# Remodelling a minibinder against a Synechococcaceae nucleotidyltransferase

The target was a nucleotidyltransferase from Synechococcaceae.

Target sequence: MTASQPPTLQQLSQLAPKLQALIAAHGGRDLRVFGSVLHGTAANQSDVDLLVDFPGSPSFEQYMDLKLALEDLLNARVDLVTRRGLRPELRQRIEQEALPLA

Starting binder: SEERREERREERRERRRERRREWYRLNFEEGAIDYDEGFGFEGVKPKPKSVKQAKAVLKLAKDVDLTKSERAFVRGLKDFVKQNQ

Structure prediction before any mutation:
């Protein structure tokens, strides 16, 4: 029995305290969702698109540890982008659309 | 037994996670991605230093369960190889 559906937006909202604790434990803050899960168009095998902010410059290991931990919690693949990793041409759109999960 | 089958599945999942971490490290540390202050593949165009580097990244990608943005990045690497061979 393998879960193939990403979490819904409602399910992400219900996990907010766990998500907040998880990102804080890894040095992140301000976790947001965007993309198909936000818009209710996610299908089986869809990734969860998440935006996170790190104060300062996170190490590669810090980023990867958080990404993998989020995948474990959500039982889904996670496309994790840091705020500083957003390309300039995408930043306005994604920051406008992304919904805080706090 | 079912316990042994589940144990083998868990080992395969861990191996796949390790390969994904290795693939990420190759892209960020070996320069296929120009990252300065952040991480993520959303909207990122590959900038490999050579066809050889691009092929190395592509070879590892075959064993990695990629997200949508990572697949778009891989497609860009394939295009680079085609245009520069």
């Amino acid at each position: 029995m393998t879960a193939s559906q990403p979490p819904t937006l409602q399910q992400l909202s219900q996990l907010a305290p766990k998500l907040q604790a998880l990102i804080a434990a890894h040095g992140g803050r301000d976790l947001r969702v965007f993309g198909s899960v936000l818009h209710g168009t996610a299908a089986n095998q869809s990734d969860v698109d998440l935006l996170v902010d790190f104060p300062g410059s996170p190490s590669f290991e810090q980023y990867m540890d958080l990404k993998l931990a989020l995948e474990d919690l959500l039982n889904a693949r996670v496309d994790l982008v840091t705020r500083r990793g957003l390309r300039p041409e995408l930043r306005q759109r994604i920051e406008q659309e992304a919904l805080p999960l706090a | 037994s079912e316990e042994r089958r589940e144990e083998r599945r868990e080992e395969r999942r861990e191996r796949r996670r390790e390969r994904r971490r290795e693939w990420y490290r190759l892209n960020f540390e070996e320069g296929a991605i120009d990252y300065d202050e952040g991480f993520g593949f959303e909207g990122v165009k590959p900038k490999p230093k050579s066809v050889k580097q691009a092929k190395a990244v592509l070879k590892l990608a075959k064993d990695v369960d990629l997200t949508k943005s990572e697949r778009a990045f891989v497609r860009g690497l394939k295009d680079f190889v085609k245009q520069n061979q």

Every structure and change in binding described here was computed rather than measured.

## Trial 1: E42W+R71Y

With E42W+R71Y in place, the binder was predicted to bind about as well as the starting design, which remained the parent sequence. The binder's loop residue E42 had rested against target F34, close to the acidic D49 and D79. Tryptophan shed that charge and touched target F34, D49 and L86. In binder helix 3, R71 had sat near the similarly charged target R77, whereas tyrosine made no lasting contact. Removing these apparent repulsions brought no net benefit.

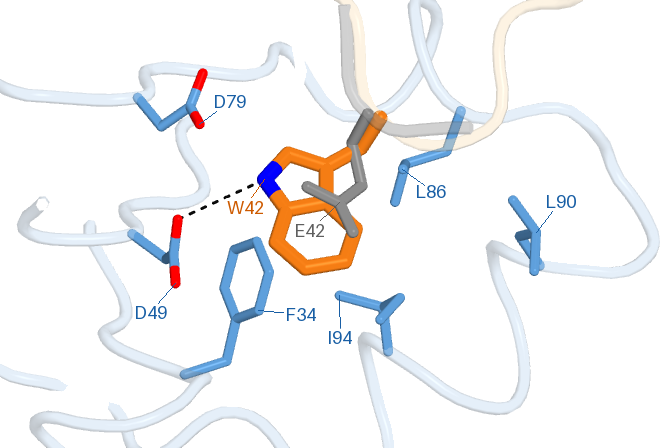
E42W, with the old side chain gray, the new one orange, and target F34, D49, D79, L86, L90 and I94 blue. Here and below, any dashes link polar atoms that lie close in one sampled model; only those that persist from model to model count as bonds in the text.

## Trial 2: E70F

The E70F mutant was expected to bind far less avidly than the parent sequence and was dropped. E70, in binder helix 3, had formed a salt bridge with target K67, despite lying near target D79. With phenylalanine, the binder could not be placed reliably on the target. The charge pair probably helped to position the helix, although the ring's bulk may also have interfered.

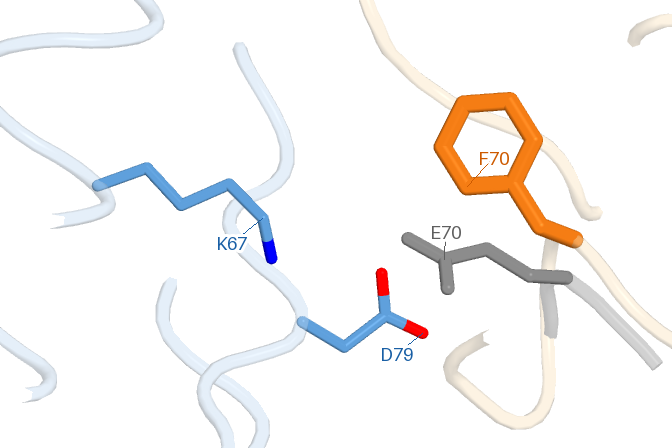
E70F beside target K67 and D79.

## Trial 3: F39M+E70S

Grafting F39M+E70S onto the parent sequence greatly loosened its predicted grip, and neither replacement was kept. The binder's loop residue F39 had nestled among target P58, S59, F60, Y63 and T82, while E70 had paired with target K67. The variant had no dependable binding geometry from which to read new contacts. Losing E70 again, now to a small residue, suggested that its charge mattered, though F39M may have contributed.

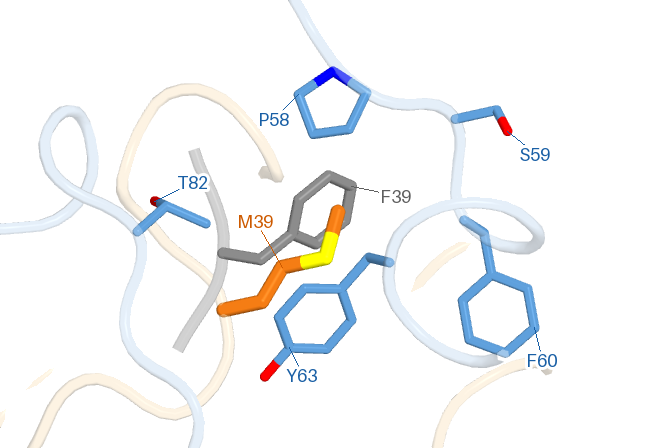
F39M among target P58, S59, F60, Y63 and T82.

## Trial 4: Q53H+A56K

With Q53H+A56K, the modelled complex seemed more tightly bound, and this variant became the parent sequence. Both positions lay in binder helix 2, and neither engaged the target consistently before or after. The contacts therefore did not explain the gain. An effect on the binder's own fold was possible, from either replacement or both.

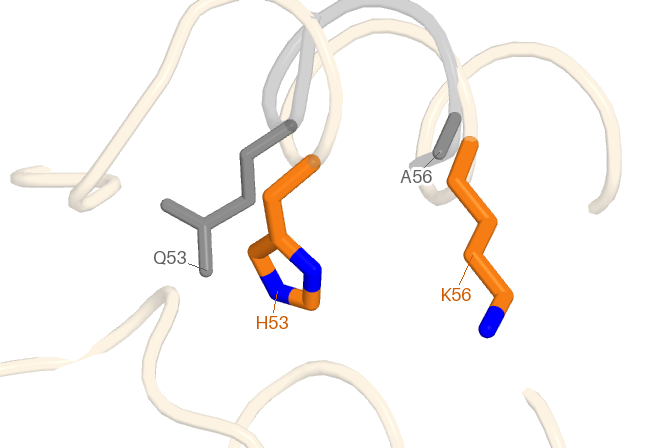
Q53H+A56K, with no target residue near enough to be drawn.

## Trial 5: D65S+L66I

After D65S+L66I, the binder showed a loss in computed affinity, so the parent sequence stood. The binder's loop residue D65 had leaned on target R77 and formed a salt bridge with it, whereas the neutral serine stayed unengaged. Binder position 66 kept its backbone hydrogen bond to R77. The missing charge pair was a plausible cause, but the β-branched isoleucine could also have strained the loop.

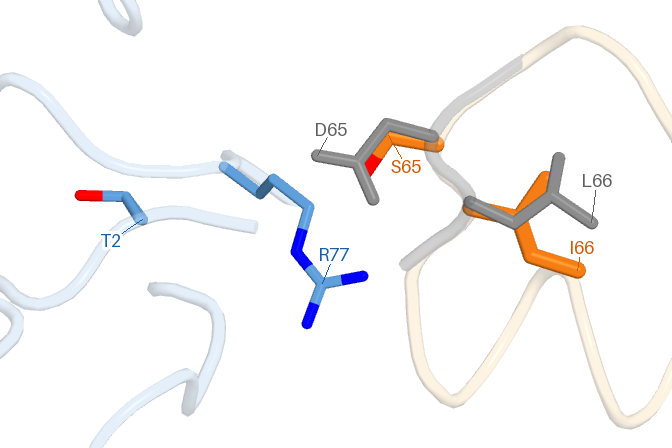
D65S+L66I with target T2 and R77.

## Trial 6: I33V+E42L

With I33V+E42L in place, the binder was predicted to bind better, and both replacements entered the parent sequence. Binder loop position 33 had no persistent target contact in either form. Leucine at 42 kept the contact with target F34, reached L90 and I94, and removed a negative charge from beside D49 and D79. An aliphatic side chain plausibly suited this hydrophobic patch with its acidic rim, although the contribution of I33V was not separated.

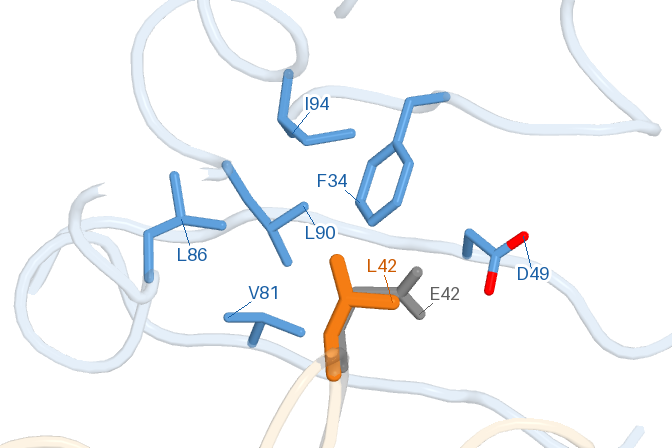
E42L near target F34, D49, V81, L86, L90 and I94.

## Trial 7: R19L+K68R

The R19L+K68R mutant was expected to bind much as the parent sequence did and was not retained. Position 19, in binder helix 1, had no regular target partner with either side chain. Position 68, in helix 3, hydrogen-bonded to target D47 through its backbone, which arginine supplied just as lysine had.

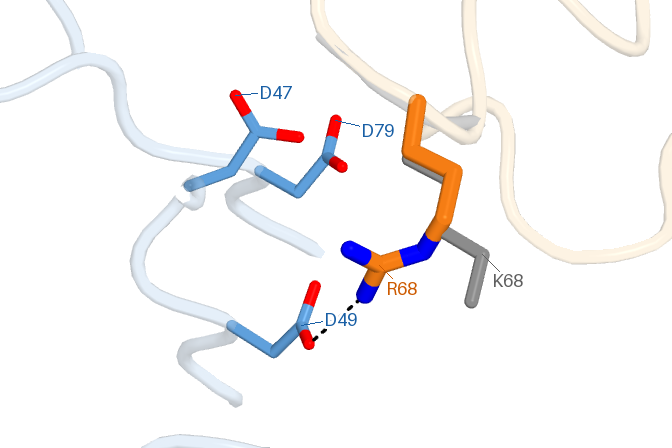
K68R near target D47, D49 and D79.

## Trial 8: N27I

Introducing N27I into the parent sequence improved its modelled grip, and the replacement was carried forward. Neither asparagine nor isoleucine at this site in binder helix 1 made a sustained target contact, so the interface offered no direct explanation. Isoleucine is more hydrophobic and generally better tolerated in helices, and may have steadied the segment presenting binder Y24 and F28 to target F60.

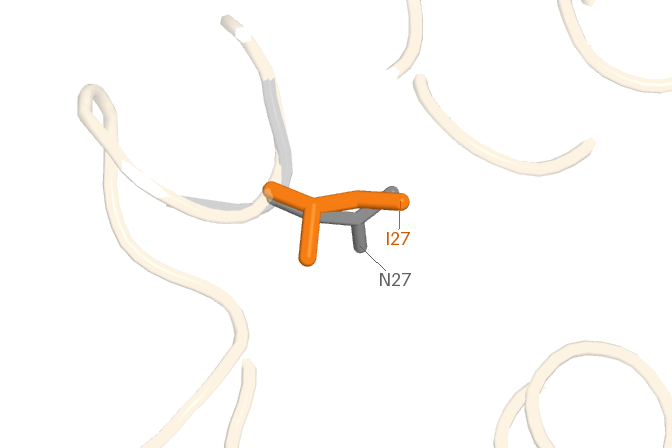
N27I, with no target residue close enough to show.

## Trial 9: R25P+E37I

With R25P+E37I, the predicted complex seemed far more loosely bound, and the pair was discarded. R25, in binder helix 1, had lain against target F60 and paired with E61, whereas proline only grazed F60 and M64. Nearby, binder R21 lost its contacts with target F60 and E61, and binder Y24 lost its hydrogen bond to target K67. This wider damage suggested that proline, lacking an amide hydrogen, had distorted the helix. In the binder loop, E37I also reduced a salt bridge with target R84 to simple packing.

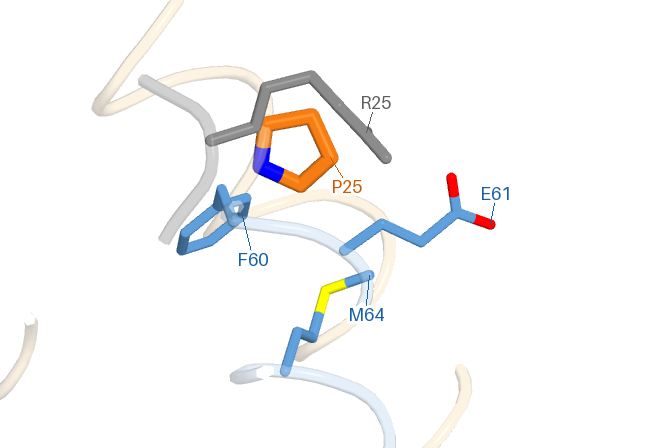
R25P beside target F60, E61 and M64.

## Trial 10: F39L

After F39L, computed affinity was roughly level with that of the parent sequence, which kept F39. Leucine still packed against target Y63 but gave up the ring's packing against P58, S59, F60 and T82. Its backbone hydrogen bonds to T82 survived. Those bonds and a modest hydrophobic contact were apparently enough to seat the loop.

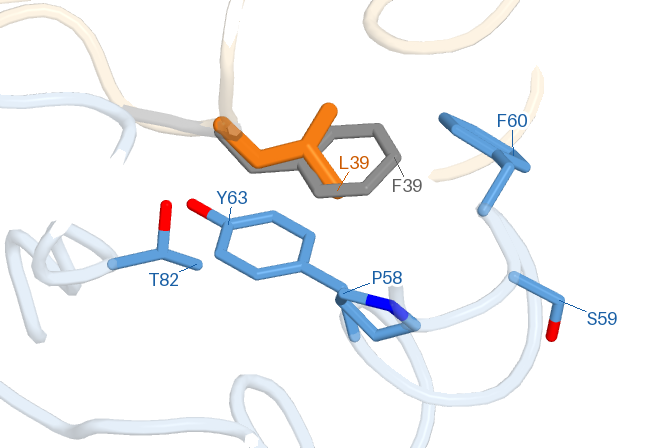
F39L with target P58, S59, F60, Y63 and T82.

## Trial 11: Y24W+D65Y

With Y24W+D65Y in place, the binder was predicted to bind far worse, and the parent sequence was unchanged. In binder helix 1, tryptophan covered target F60, Y63, M64 and K67 as Y24 had, but lost the hydrogen bond to K67. Binder D65, by now only packing against target R77, gave way to a tyrosine that did likewise. The lost hydrogen bond, the extra bulk or the removal of the aspartate could each have been responsible.

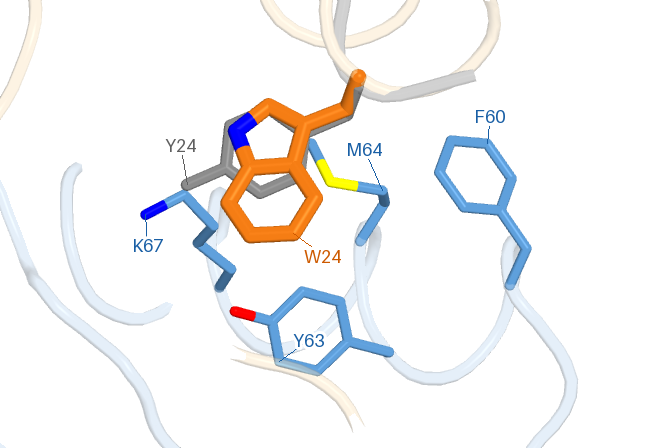
Y24W against target F60, Y63, M64 and K67.

## Trial 12: E37A+F39H

The E37A+F39H mutant was expected to bind less avidly than the parent sequence and was set aside. Alanine at binder position 37 forfeited the salt bridge to target R84 and merely brushed G85. Histidine at 39 still touched target F60 and Y63 and hydrogen-bonded to P58 and Y63, but the bonds to T82 disappeared. Binder L42 picked up target V81. The loop seemed to have shifted, with its new contacts failing to make up for the old.

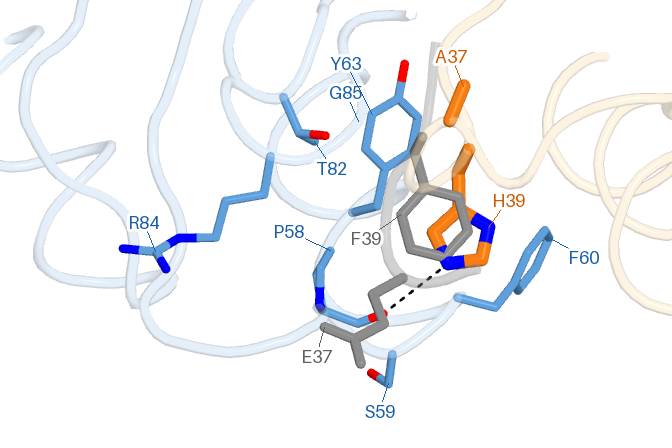
E37A+F39H with target P58, S59, F60, Y63, T82, R84 and G85.

## Trial 13: R21N+F39H

Grafting R21N+F39H onto the parent sequence sharply weakened its predicted hold, so both were rejected. R21, in binder helix 1, had stretched across target F60 and M64 and formed salt bridges with target E61 and D65. The short asparagine reached only M64, and binder E29 also moved away from target F60 and E61. This time H39 preserved the hydrogen bonds to target T82, which cast suspicion on R21N, though a polar ring at 39 may have carried its own cost.

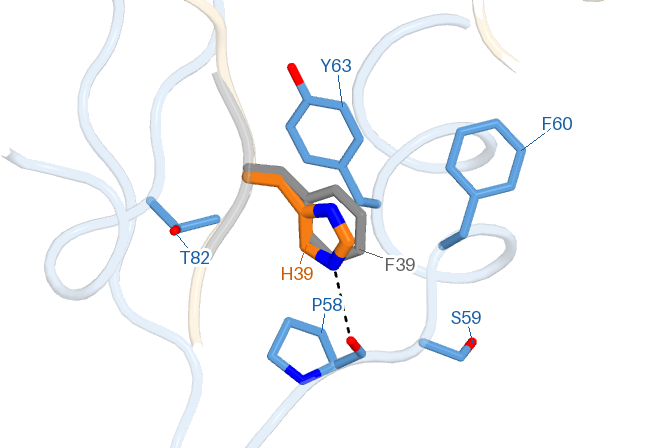
F39H among target P58, S59, F60, Y63 and T82.

## Trial 14: D34E+S69D

With D34E+S69D, the modelled complex seemed about as tightly bound, and the parent sequence stayed. In the binder loop, the longer E34 turned a glancing contact with target R87 into a salt bridge. In helix 3, S69D exchanged hydrogen bonds to target D79 for a negative charge beside D49 and D79. Binder L42 also moved from target L90 to L86, and binder F28 left target F60. Gains and losses may have cancelled.

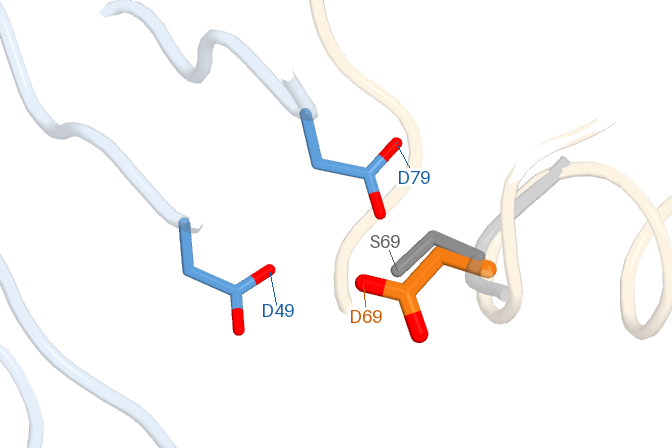
S69D beside target D49 and D79.

## Trial 15: F28M+D65N

After F28M+D65N, the binder showed a large loss in predicted affinity, and the pair was not kept. Methionine in binder helix 1 still touched target F60, while N65 stayed against target R77 and added a hydrogen bond. Elsewhere, binder E29 withdrew from target F60 and E61, and binder E37 gained packing against target R84. These modest changes did not account for so large a drop.

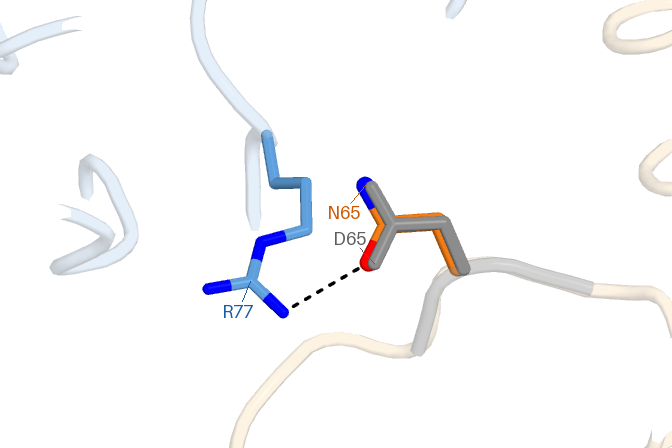
Binder D65N beside target R77.

## Trial 16: R21I+L42Q

With R21I+L42Q in place, the binder was predicted to bind about as well as the parent sequence, which was retained. Binder I21 lost the arginine's salt bridges but packed against target F60, M64 and L68, while binder F28 slipped off F60. Set beside R21N, this suggested that nonpolar coverage mattered more than charge at 21. Binder Q42 touched target F34, V81 and L86 and left L90 and I94, hinting that leucine was not essential, although the replacements might have offset each other.

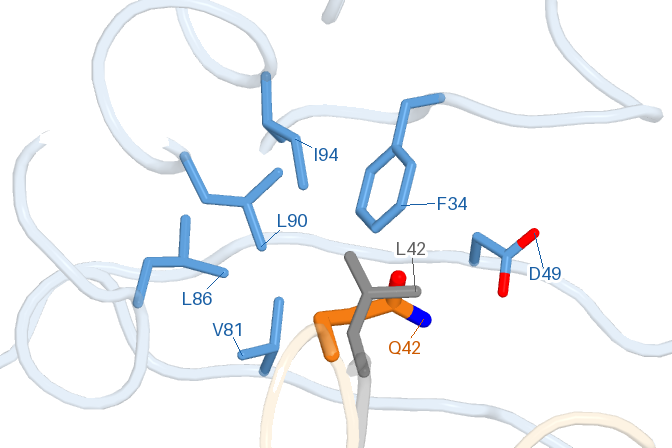
L42Q near target F34, D49, V81, L86, L90 and I94.

## Trial 17: R25L

The R25L mutant was expected to bind about as avidly as the parent sequence and was not adopted. Leucine kept the contact with target F60, although binder F28 lost it. Target E61 lost its salt bridges to binder positions 21 and 25, along with its unfavorable proximity to binder E29. Those bridges thus seemed dispensable, and the drop in trial 9 more likely reflected the proline or E37I than the absent arginine.

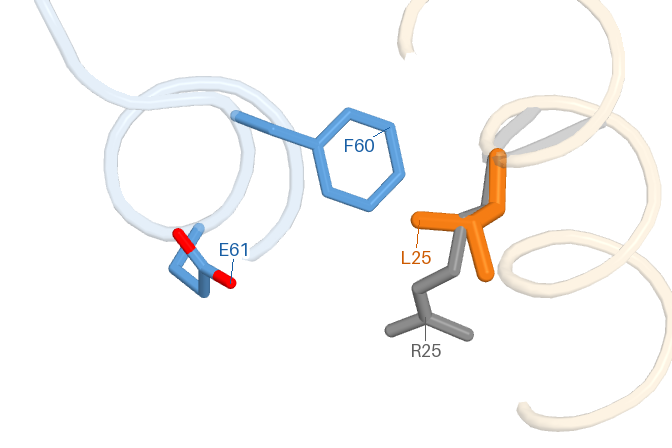
R25L beside target F60 and E61.

## What this target wants from a binder

The best design carried N27I+I33V+E42L+Q53H+A56K and was predicted to bind far better than the starting design, with a confidently modelled interface.

Final binder: SEERREERREERRERRRERRREWYRLIFEEGAVDYDEGFGFLGVKPKPKSVKHAKKVLKLAKDVDLTKSERAFVRGLKDFVKQNQ

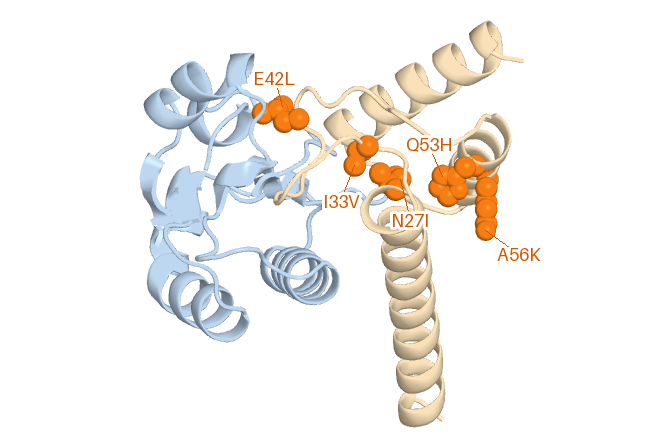
The final complex, with the target pale blue, the binder pale orange and side chains differing from the start as orange spheres.

The predictions favored an intact binder helix 1 covering target F60, Y63 and M64, with tyrosine at 24 and either arginine or a sizeable aliphatic residue at 21 and 25. Binder R17 and R20 paired with target D72 and E71 but were never varied. In the binder loop, the models favored phenylalanine or leucine at 39, with the backbone bonded to target T82, and a medium-sized, uncharged residue at 42 against target F34. In helix 3, they favored glutamate at 70 opposite target K67.

The predictions argued against replacing binder E70. Less certainly, because these changes came only in pairs, they disfavored asparagine at 21, tryptophan at 24, proline at 25, methionine at 28, histidine at 39 and loss of the binder's acidic E37 or D65. Among the retained replacements, only E42L consistently touched the target, so the predictions also rewarded changes outside the contact surface, perhaps through the binder's own structure.